Biochemist: The target is a PRC-barrel domain-containing protein from Aureimonas, with this sequence: MTFRTLGLATTLAAFTFGASAQAQVVRIIELEDNVIVPAFNISVGELEKQALTDAAGNRIGDIEEVIGTAENGPTALVIDLENSDLDVIVPLERFQNTNGVLTVNMTPEELAALPAYDD

The starting binder is a nanobody: QLQLVESGGGLVQPGGSLRLSCEASGFSSNTDYMGWYRQAPGKQRELVAYIGSGDRTLYADSVKGRFTISRDNAKNTVYLQMNSLRPEDTAIYYCAKIDFGSSRTFDIYWGKGTPVTVSS

Structure prediction before any mutation:
Amino acid sequence: MTFRTLGLATTLAAFTFGASAQAQVVRIIELEDNVIVPAFNISVGELEKQALTDAAGNRIGDIEEVIGTAENGPTALVIDLENSDLDVIVPLERFQNTNGVLTVNMTPEELAALPAYDD
Amino acid sequence: QLQLVESGGGLVQPGGSLRLSCEASGFSSNTDYMGWYRQAPGKQRELVAYIGSGDRTLYADSVKGRFTISRDNAKNTVYLQMNSLRPEDTAIYYCAKIDFGSSRTFDIYWGKGTPVTVSS
Repeated sequence: MTFRTLGLATTLAAFTFGASAQAQVVRIIELEDNVIVPAFNISVGELEKQALTDAAGNRIGDIEEVIGTAENGPTALVIDLENSDLDVIVPLERFQNTNGVLTVNMTPEELAALPAYDD
Repeated sequence: QLQLVESGGGLVQPGGSLRLSCEASGFSSNTDYMGWYRQAPGKQRELVAYIGSGDRTLYADSVKGRFTISRDNAKNTVYLQMNSLRPEDTAIYYCAKIDFGSSRTFDIYWGKGTPVTVSS
């Protein structure tokens, strides 16, 4: 007898039925400096030190934190925008890392619409 | 208890329209920081549309001009009006809400999803 035949499909079907009444929650945390960011193959601590610019090379702000989940790792950056009191949450997919410079492919209007912490 | 309840999905022909609804309950800022994500089979979940505080909106490039996000604070509900639907819009559409705490950590809450199929 094999472990796969017996448990996985039956168990998953049963418990998913019981959990559907409430919203599922995902906790987002600040990641430790030694965590590797796979998209850029550098650590959180190294990424937080990089310059952040728009596509034209203008400085747009500072990287405050790398955030994500404990299970799946980095998903976004918290950015202290140069011209705002808000810290915005920008998904990692919006960034490119070229020669130690991080660029974001978003307009100021798009950045202003993102979820943000008040400072 | 915290809930996000999606409705309005279904089967529609190309060029048709659907209106999705998401009712939030139990949250302190019931319609702030809400959005719609979608996931097609074999693909990653992607942002479709988002509404933050102060009626600021963000759209994926693929839906700009066709989809409109809106809210009704009296009903604690966020809507997605989907016009000019295409087969590539076929996905499960999830309502999401960000709940900012008093620290830099936060929670993302997800609804169970509502399926949308665009097919002739």

Where does it sit?

Structural biologist: Its CDR3 loop pairs with the target strand around Gln24 to Ile28 and reaches Ile67, Ile89 and Tyr117, beside the acidic Glu30, Glu65 and Asp87. CDR2 lies against target Glu110 to Pro115. Numbering is sequential along each chain, with no antibody scheme. All structures and binding outcomes here are computed predictions, not measurements.

Biochemist: Each variant mutates the best binder so far, our reference. Is isoleucine 108 to leucine predicted to help or harm binding?

Structural biologist: Neither, really, so the reference stays. This CDR3 residue keeps its backbone hydrogen bond to target Val26, though leucine, which branches farther from the backbone, loses the packing against Ile28.

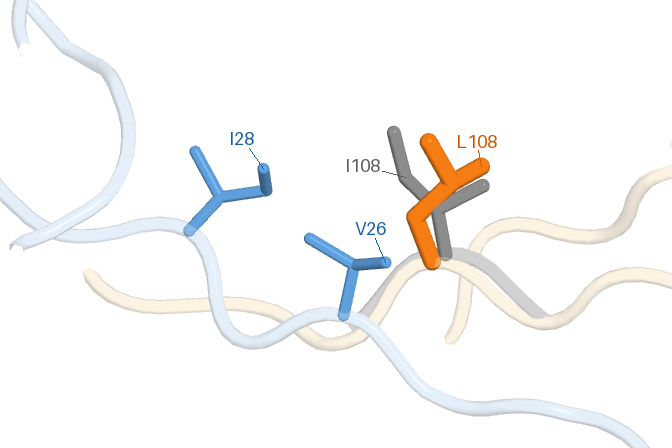
Isoleucine 108 to leucine, with the old side chain gray, the new one orange, and target Val26 and Ile28 blue. These views use one predicted model apiece and draw its polar contacts as dashes; the text counts only contacts that most of the models share.

Biochemist: Does phenylalanine 100 to tyrosine with isoleucine 108 to glutamine weaken predicted binding?

Structural biologist: Yes, it does. In CDR3, Phe100 lies against target Ile89 and Pro115 to Tyr117, and Ile108 against Ile28. Added polarity may suit these surfaces poorly, but the variant cannot be placed reliably, and neither mutation can be singled out.

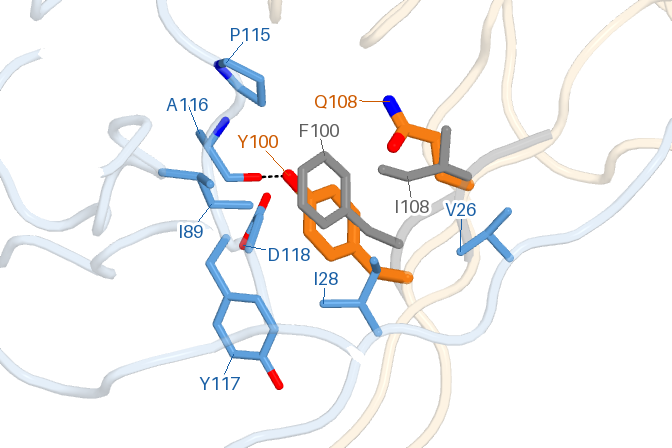
Phenylalanine 100 to tyrosine and isoleucine 108 to glutamine, with target Ile28, Ile89, Pro115 and Tyr117.

Biochemist: True or false: tyrosine 50 to proline with tyrosine 109 to lysine would cost binding.

Structural biologist: True, a loss is predicted. Tyr50 in CDR2 covers target Pro115, while Tyr109 in CDR3 rests on Ala23 and Val25. The new pose is uncertain; losing either ring could matter, as could proline straining the backbone.

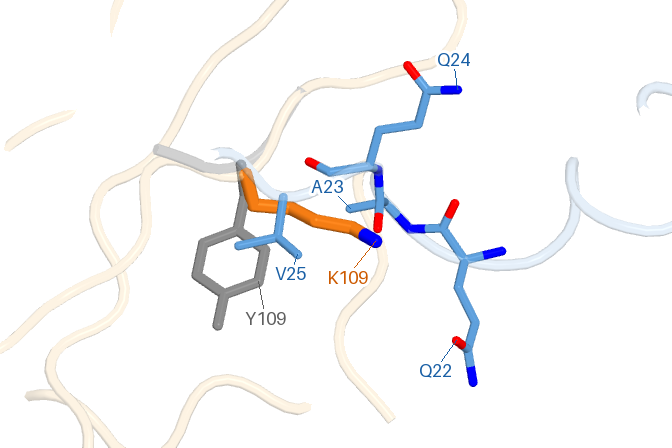
Tyrosine 109 to lysine, overlaid on the reference pose, with target Gln22 to Val25.

Biochemist: Tell me plainly whether isoleucine 108 to phenylalanine helps or harms.

Structural biologist: It harms predicted binding. Isoleucine fits against target Ile28 while bonding to the Val26 backbone. A ring may be too bulky there, though no dependable pose confirms that.

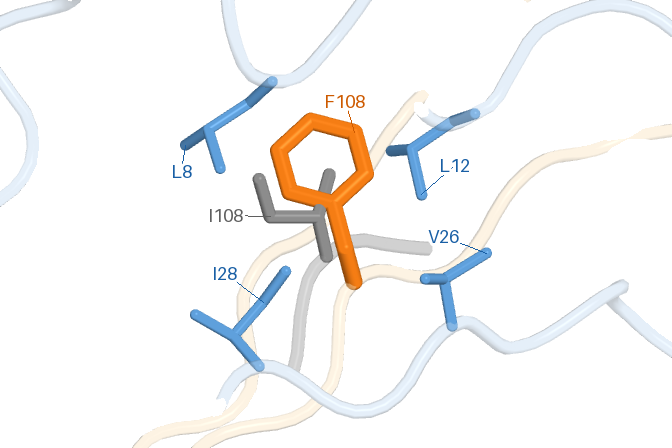
Isoleucine 108 to phenylalanine, with target Leu8, Leu12, Val26 and Ile28.

Biochemist: Does the tyrosine 50 to phenylalanine variant bind less well?

Structural biologist: No, it is predicted to bind about as well, and the reference stays. The ring still covers target Pro115, and binder Leu58 picks up target Met106. The hydroxyl seems dispensable.

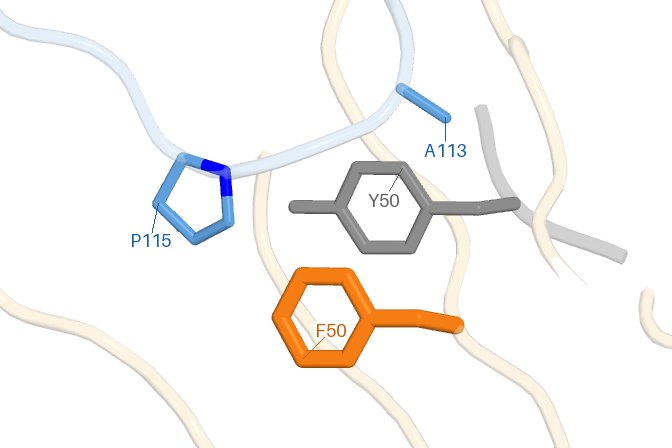
Tyrosine 50 to phenylalanine, with target Ala113 and Pro115.

Biochemist: True or false: tyrosine 33 to threonine would cost binding.

Structural biologist: True, modelled binding falls. This CDR1 tyrosine only grazes target Pro115 and Ala116, and the variant has no reliable placement, so the contacts don't explain the loss.

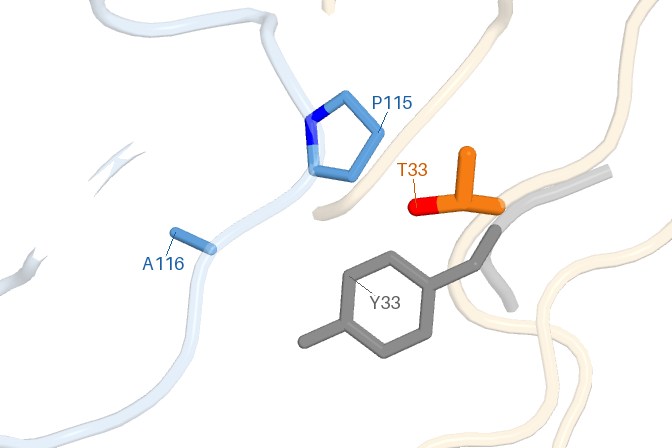
Tyrosine 33 to threonine, with target Pro115 and Ala116.

Biochemist: Does tyrosine 50 to lysine help or harm?

Structural biologist: It harms predicted binding greatly, leaving the pose unresolved. Since phenylalanine is tolerated here, I infer that target Pro115 favors a flat aromatic face, which a flexible, charged lysine cannot supply.

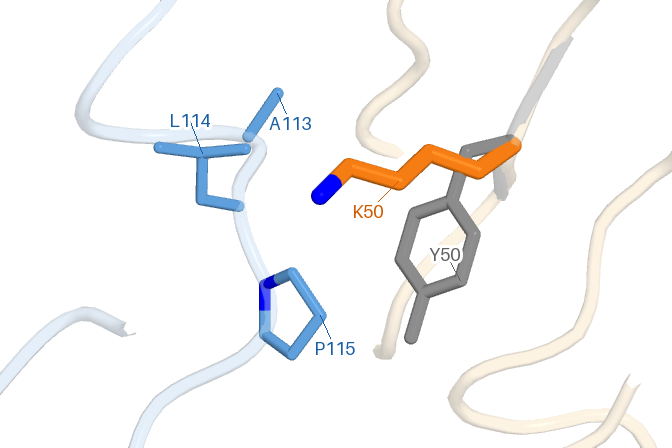
Tyrosine 50 to lysine, overlaid on the reference pose, with target Ala113, Leu114 and Pro115.

Biochemist: Does the serine 103 to glycine variant bind less well?

Structural biologist: No, it is predicted to bind better and becomes the reference. Both residues merely brush target Tyr117, so contacts offer no explanation. Glycine may let CDR3 turn more comfortably.

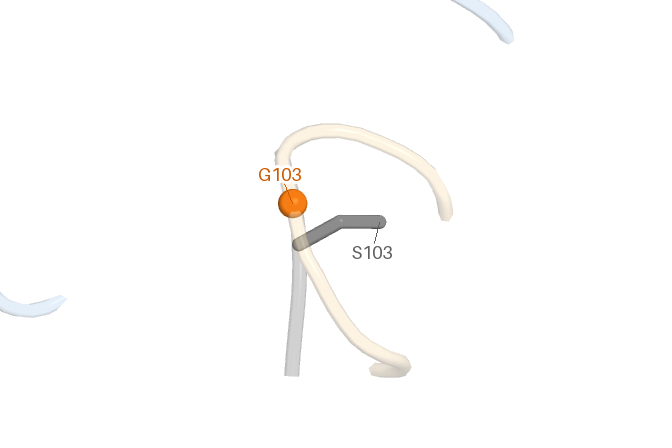
Serine 103 to glycine, with no target residue near enough to draw.

Biochemist: True or false: threonine 105 to glutamate would cost binding.

Structural biologist: True, computed binding drops. Threonine in CDR3 skims target Arg27 to Ile29, whereas glutamate settles against Ile29, and binder Arg104 gains contacts with Glu30 and Val78. But binder Phe106 loses target Tyr117, and binder Gln3 loses Ala21. Another negative charge near target Glu30 may also be unwelcome.

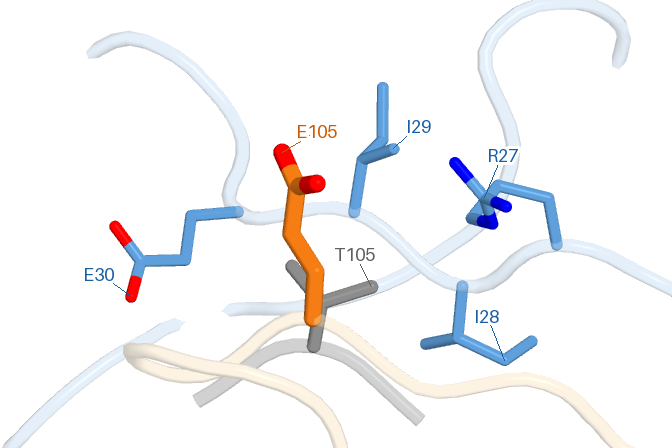
Threonine 105 to glutamate, with target Arg27 to Glu30.

Biochemist: Does tyrosine 33 to asparagine with threonine 105 to serine help or harm?

Structural biologist: It helps predicted binding, and both mutations enter the reference. Tyr33 rests on target Pro115 in the outgoing reference, while Asn33 has no lasting contact. Ser105, like threonine, skims target Arg27 to Ile29, and now Glu30 too. That doesn't explain the gain, and neither mutation can take sole credit.

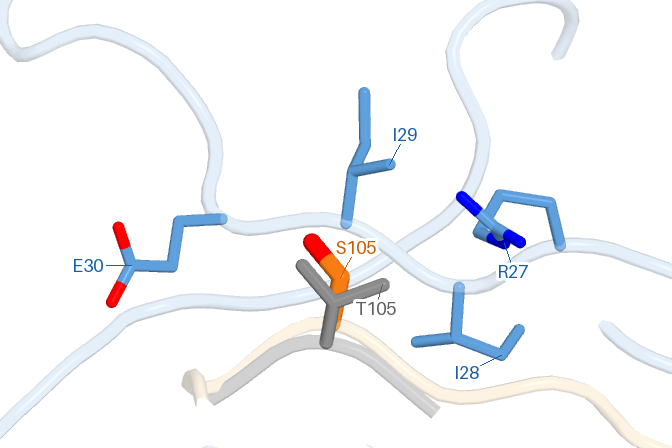
Threonine 105 to serine, with target Arg27 to Glu30.

Biochemist: On this reference, does isoleucine 108 to leucine weaken binding?

Structural biologist: Yes, this time it is predicted to. Again the backbone bond to target Val26 survives and the Ile28 packing goes. A mutation tolerated in one background can apparently be costly in another.

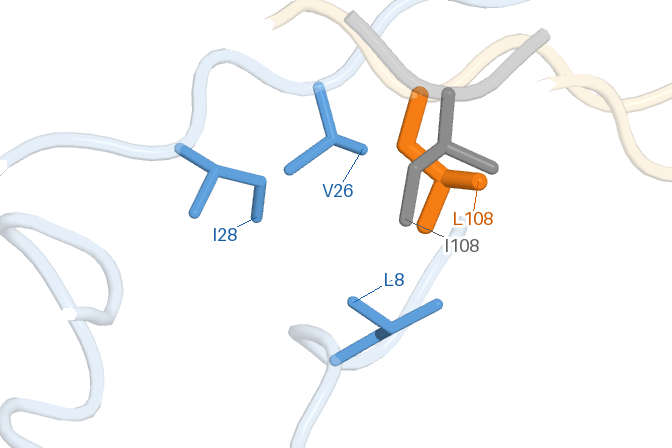
Isoleucine 108 to leucine, with target Leu8, Val26 and Ile28.

Biochemist: True or false: serine 28 to threonine would cost binding.

Structural biologist: False; predicted binding is retained, and the reference stays. Neither residue at this CDR1 position consistently reaches the target, so the extra methyl group probably matters little.

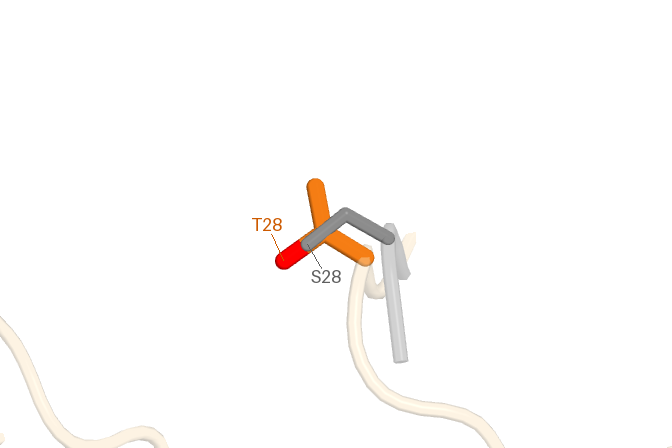
Serine 28 to threonine, with no target residue near enough to draw.

Biochemist: Tell me plainly whether arginine 56 to glutamine helps or harms.

Structural biologist: It harms modelled binding severely. Both CDR2 residues lie against target Ala113, so the local contact doesn't explain it. Elsewhere, binder Arg104 loses packing with target Asp87 and Tyr117 but gains a salt bridge to Glu30, and binder Leu58 gains Met106. Removing a positive charge may be costly on this part of an acidic target.

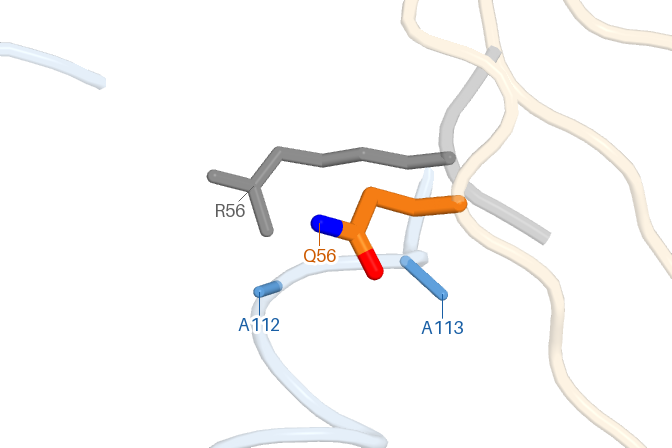
Arginine 56 to glutamine, with target Ala112 and Ala113.

Biochemist: Does the arginine 104 to phenylalanine variant bind less well?

Structural biologist: No, it is predicted to bind better and becomes the reference. This CDR3 arginine forms salt bridges with target Glu65 and Asp87. Phenylalanine gives those up, keeps the backbone hydrogen bond to Tyr117, adds one to Glu30, and extends its packing to Glu64 and Val78. Broad packing may be worth more here than charge pairs competing with water. Elsewhere, binder Trp110 gains packing on target Gln24, while binder Leu2, Gln3 and Leu58 lose contacts.

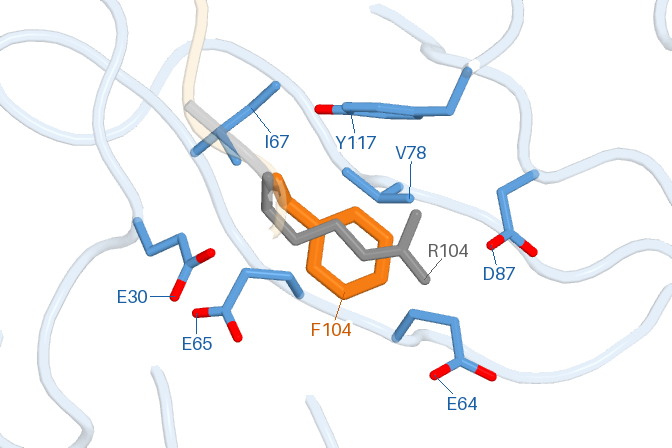
Arginine 104 to phenylalanine, with target Glu30, Glu64, Glu65, Val78, Asp87 and Tyr117.

Biochemist: True or false: leucine 58 to tyrosine would cost binding.

Structural biologist: False; it gains predicted binding and is carried forward. Leucine in CDR2 hardly reaches target Ala113 and Leu114. Tyrosine lies against both and hydrogen-bonds to Arg94, so its length and polar tip probably both contribute. Binder Gln1 also meets target Gln22 and binder Leu2 regains its backbone bond to Ala23, though the new Trp110 packing goes.

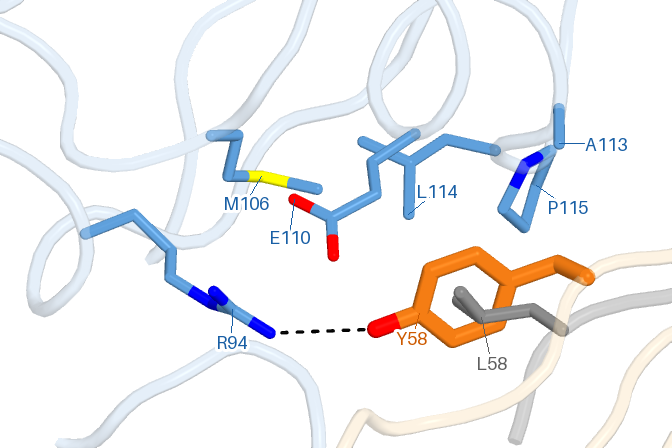
Leucine 58 to tyrosine, with target Arg94, Ala113 and Leu114.

Biochemist: Does phenylalanine 104 to proline with tyrosine 109 to arginine help or harm?

Structural biologist: It harms predicted binding greatly. Pro104 keeps only packing on target Glu30, losing the backbone hydrogen bonds and the ring's wide coverage. Arg109 just brushes target Gln24 and Val25, where tyrosine rests on Ala23 and Val25. Other contacts shift, including a new salt bridge from binder Asp61 to target Arg94, apparently without compensating. Either mutation, or both, could be responsible.

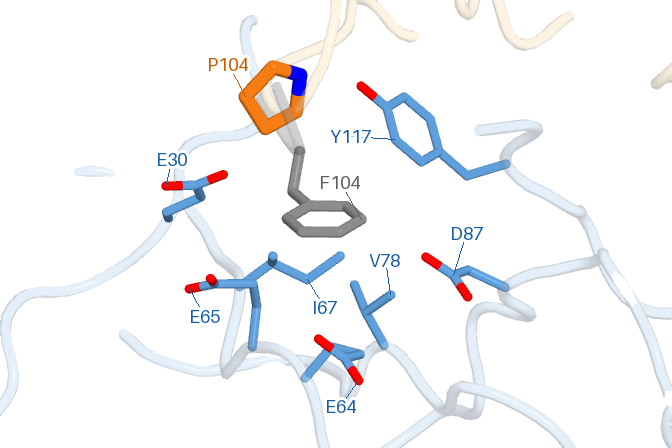
Phenylalanine 104 to proline, with target Glu30, Glu65, Val78 and Tyr117.

Biochemist: Does the phenylalanine 106 to tyrosine variant bind less well?

Structural biologist: No, about as well in the prediction, so the reference stays. This CDR3 ring loses target Ile67 but keeps Ile28, Ile89 and Tyr117, along with the backbone bond to Ile28, which seems sufficient.

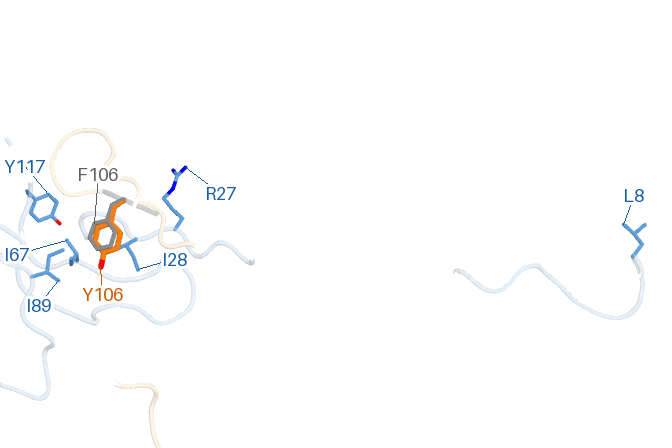
Phenylalanine 106 to tyrosine, with target Ile28, Ile67, Ile89 and Tyr117.

Biochemist: True or false: phenylalanine 106 to methionine would cost binding.

Structural biologist: True, a loss is expected. Methionine keeps the backbone bond and the packing on target Ile28 and Ile89, but loses Tyr117 as well as Ile67. Set beside tyrosine's result, that suggests a ring reaching Tyr117 matters.

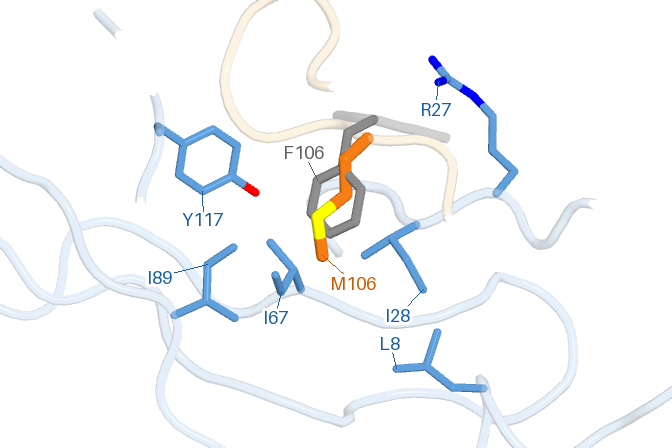
Phenylalanine 106 to methionine, with target Ile28, Ile67, Ile89 and Tyr117.

Biochemist: Which design comes out best?

Structural biologist: The one combining tyrosine 33 to asparagine, leucine 58 to tyrosine, serine 103 to glycine, arginine 104 to phenylalanine and threonine 105 to serine. Its interface is confidently modelled, and it is predicted to bind far better than the start: QLQLVESGGGLVQPGGSLRLSCEASGFSSNTDNMGWYRQAPGKQRELVAYIGSGDRTYYADSVKGRFTISRDNAKNTVYLQMNSLRPEDTAIYYCAKIDFGSGFSFDIYWGKGTPVTVSS

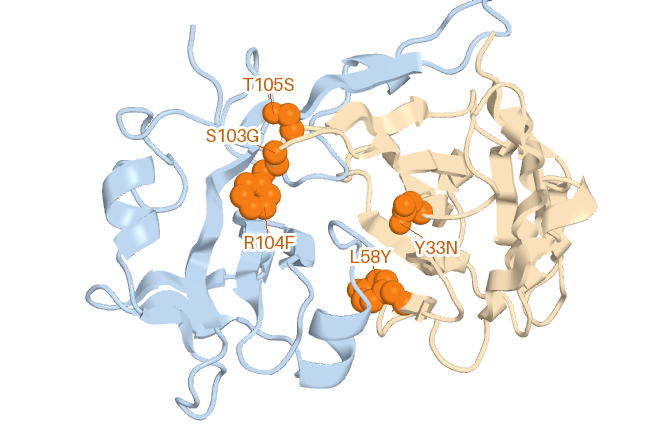
The whole final complex, with the target pale blue, the binder pale orange and the mutated side chains as orange spheres.

Biochemist: So what does this target want from a binder?

Structural biologist: The predictions favor backbone pairing of binder positions 106, 108 and 110 with target Ile28, Val26 and Gln24, with isoleucine at 108. They favor aromatic rings at 106 against target Ile89 and Tyr117, at 104 across Val78 and its acidic neighbours, and at 50 over Pro115. Tyrosine suits 58, reaching target Arg94, and arginine suits 56, where it bonds to the target's Ala112 backbone in the final model. Glycine is favored at 103.

They disfavor lysine at 50, glutamine at 56, threonine at 33, glutamate at 105, methionine at 106, and phenylalanine or, in the later background, leucine at 108. Binder Phe100 and Tyr109 look worth keeping, and proline at 50 or 104 worth avoiding, though that evidence comes only from paired mutations.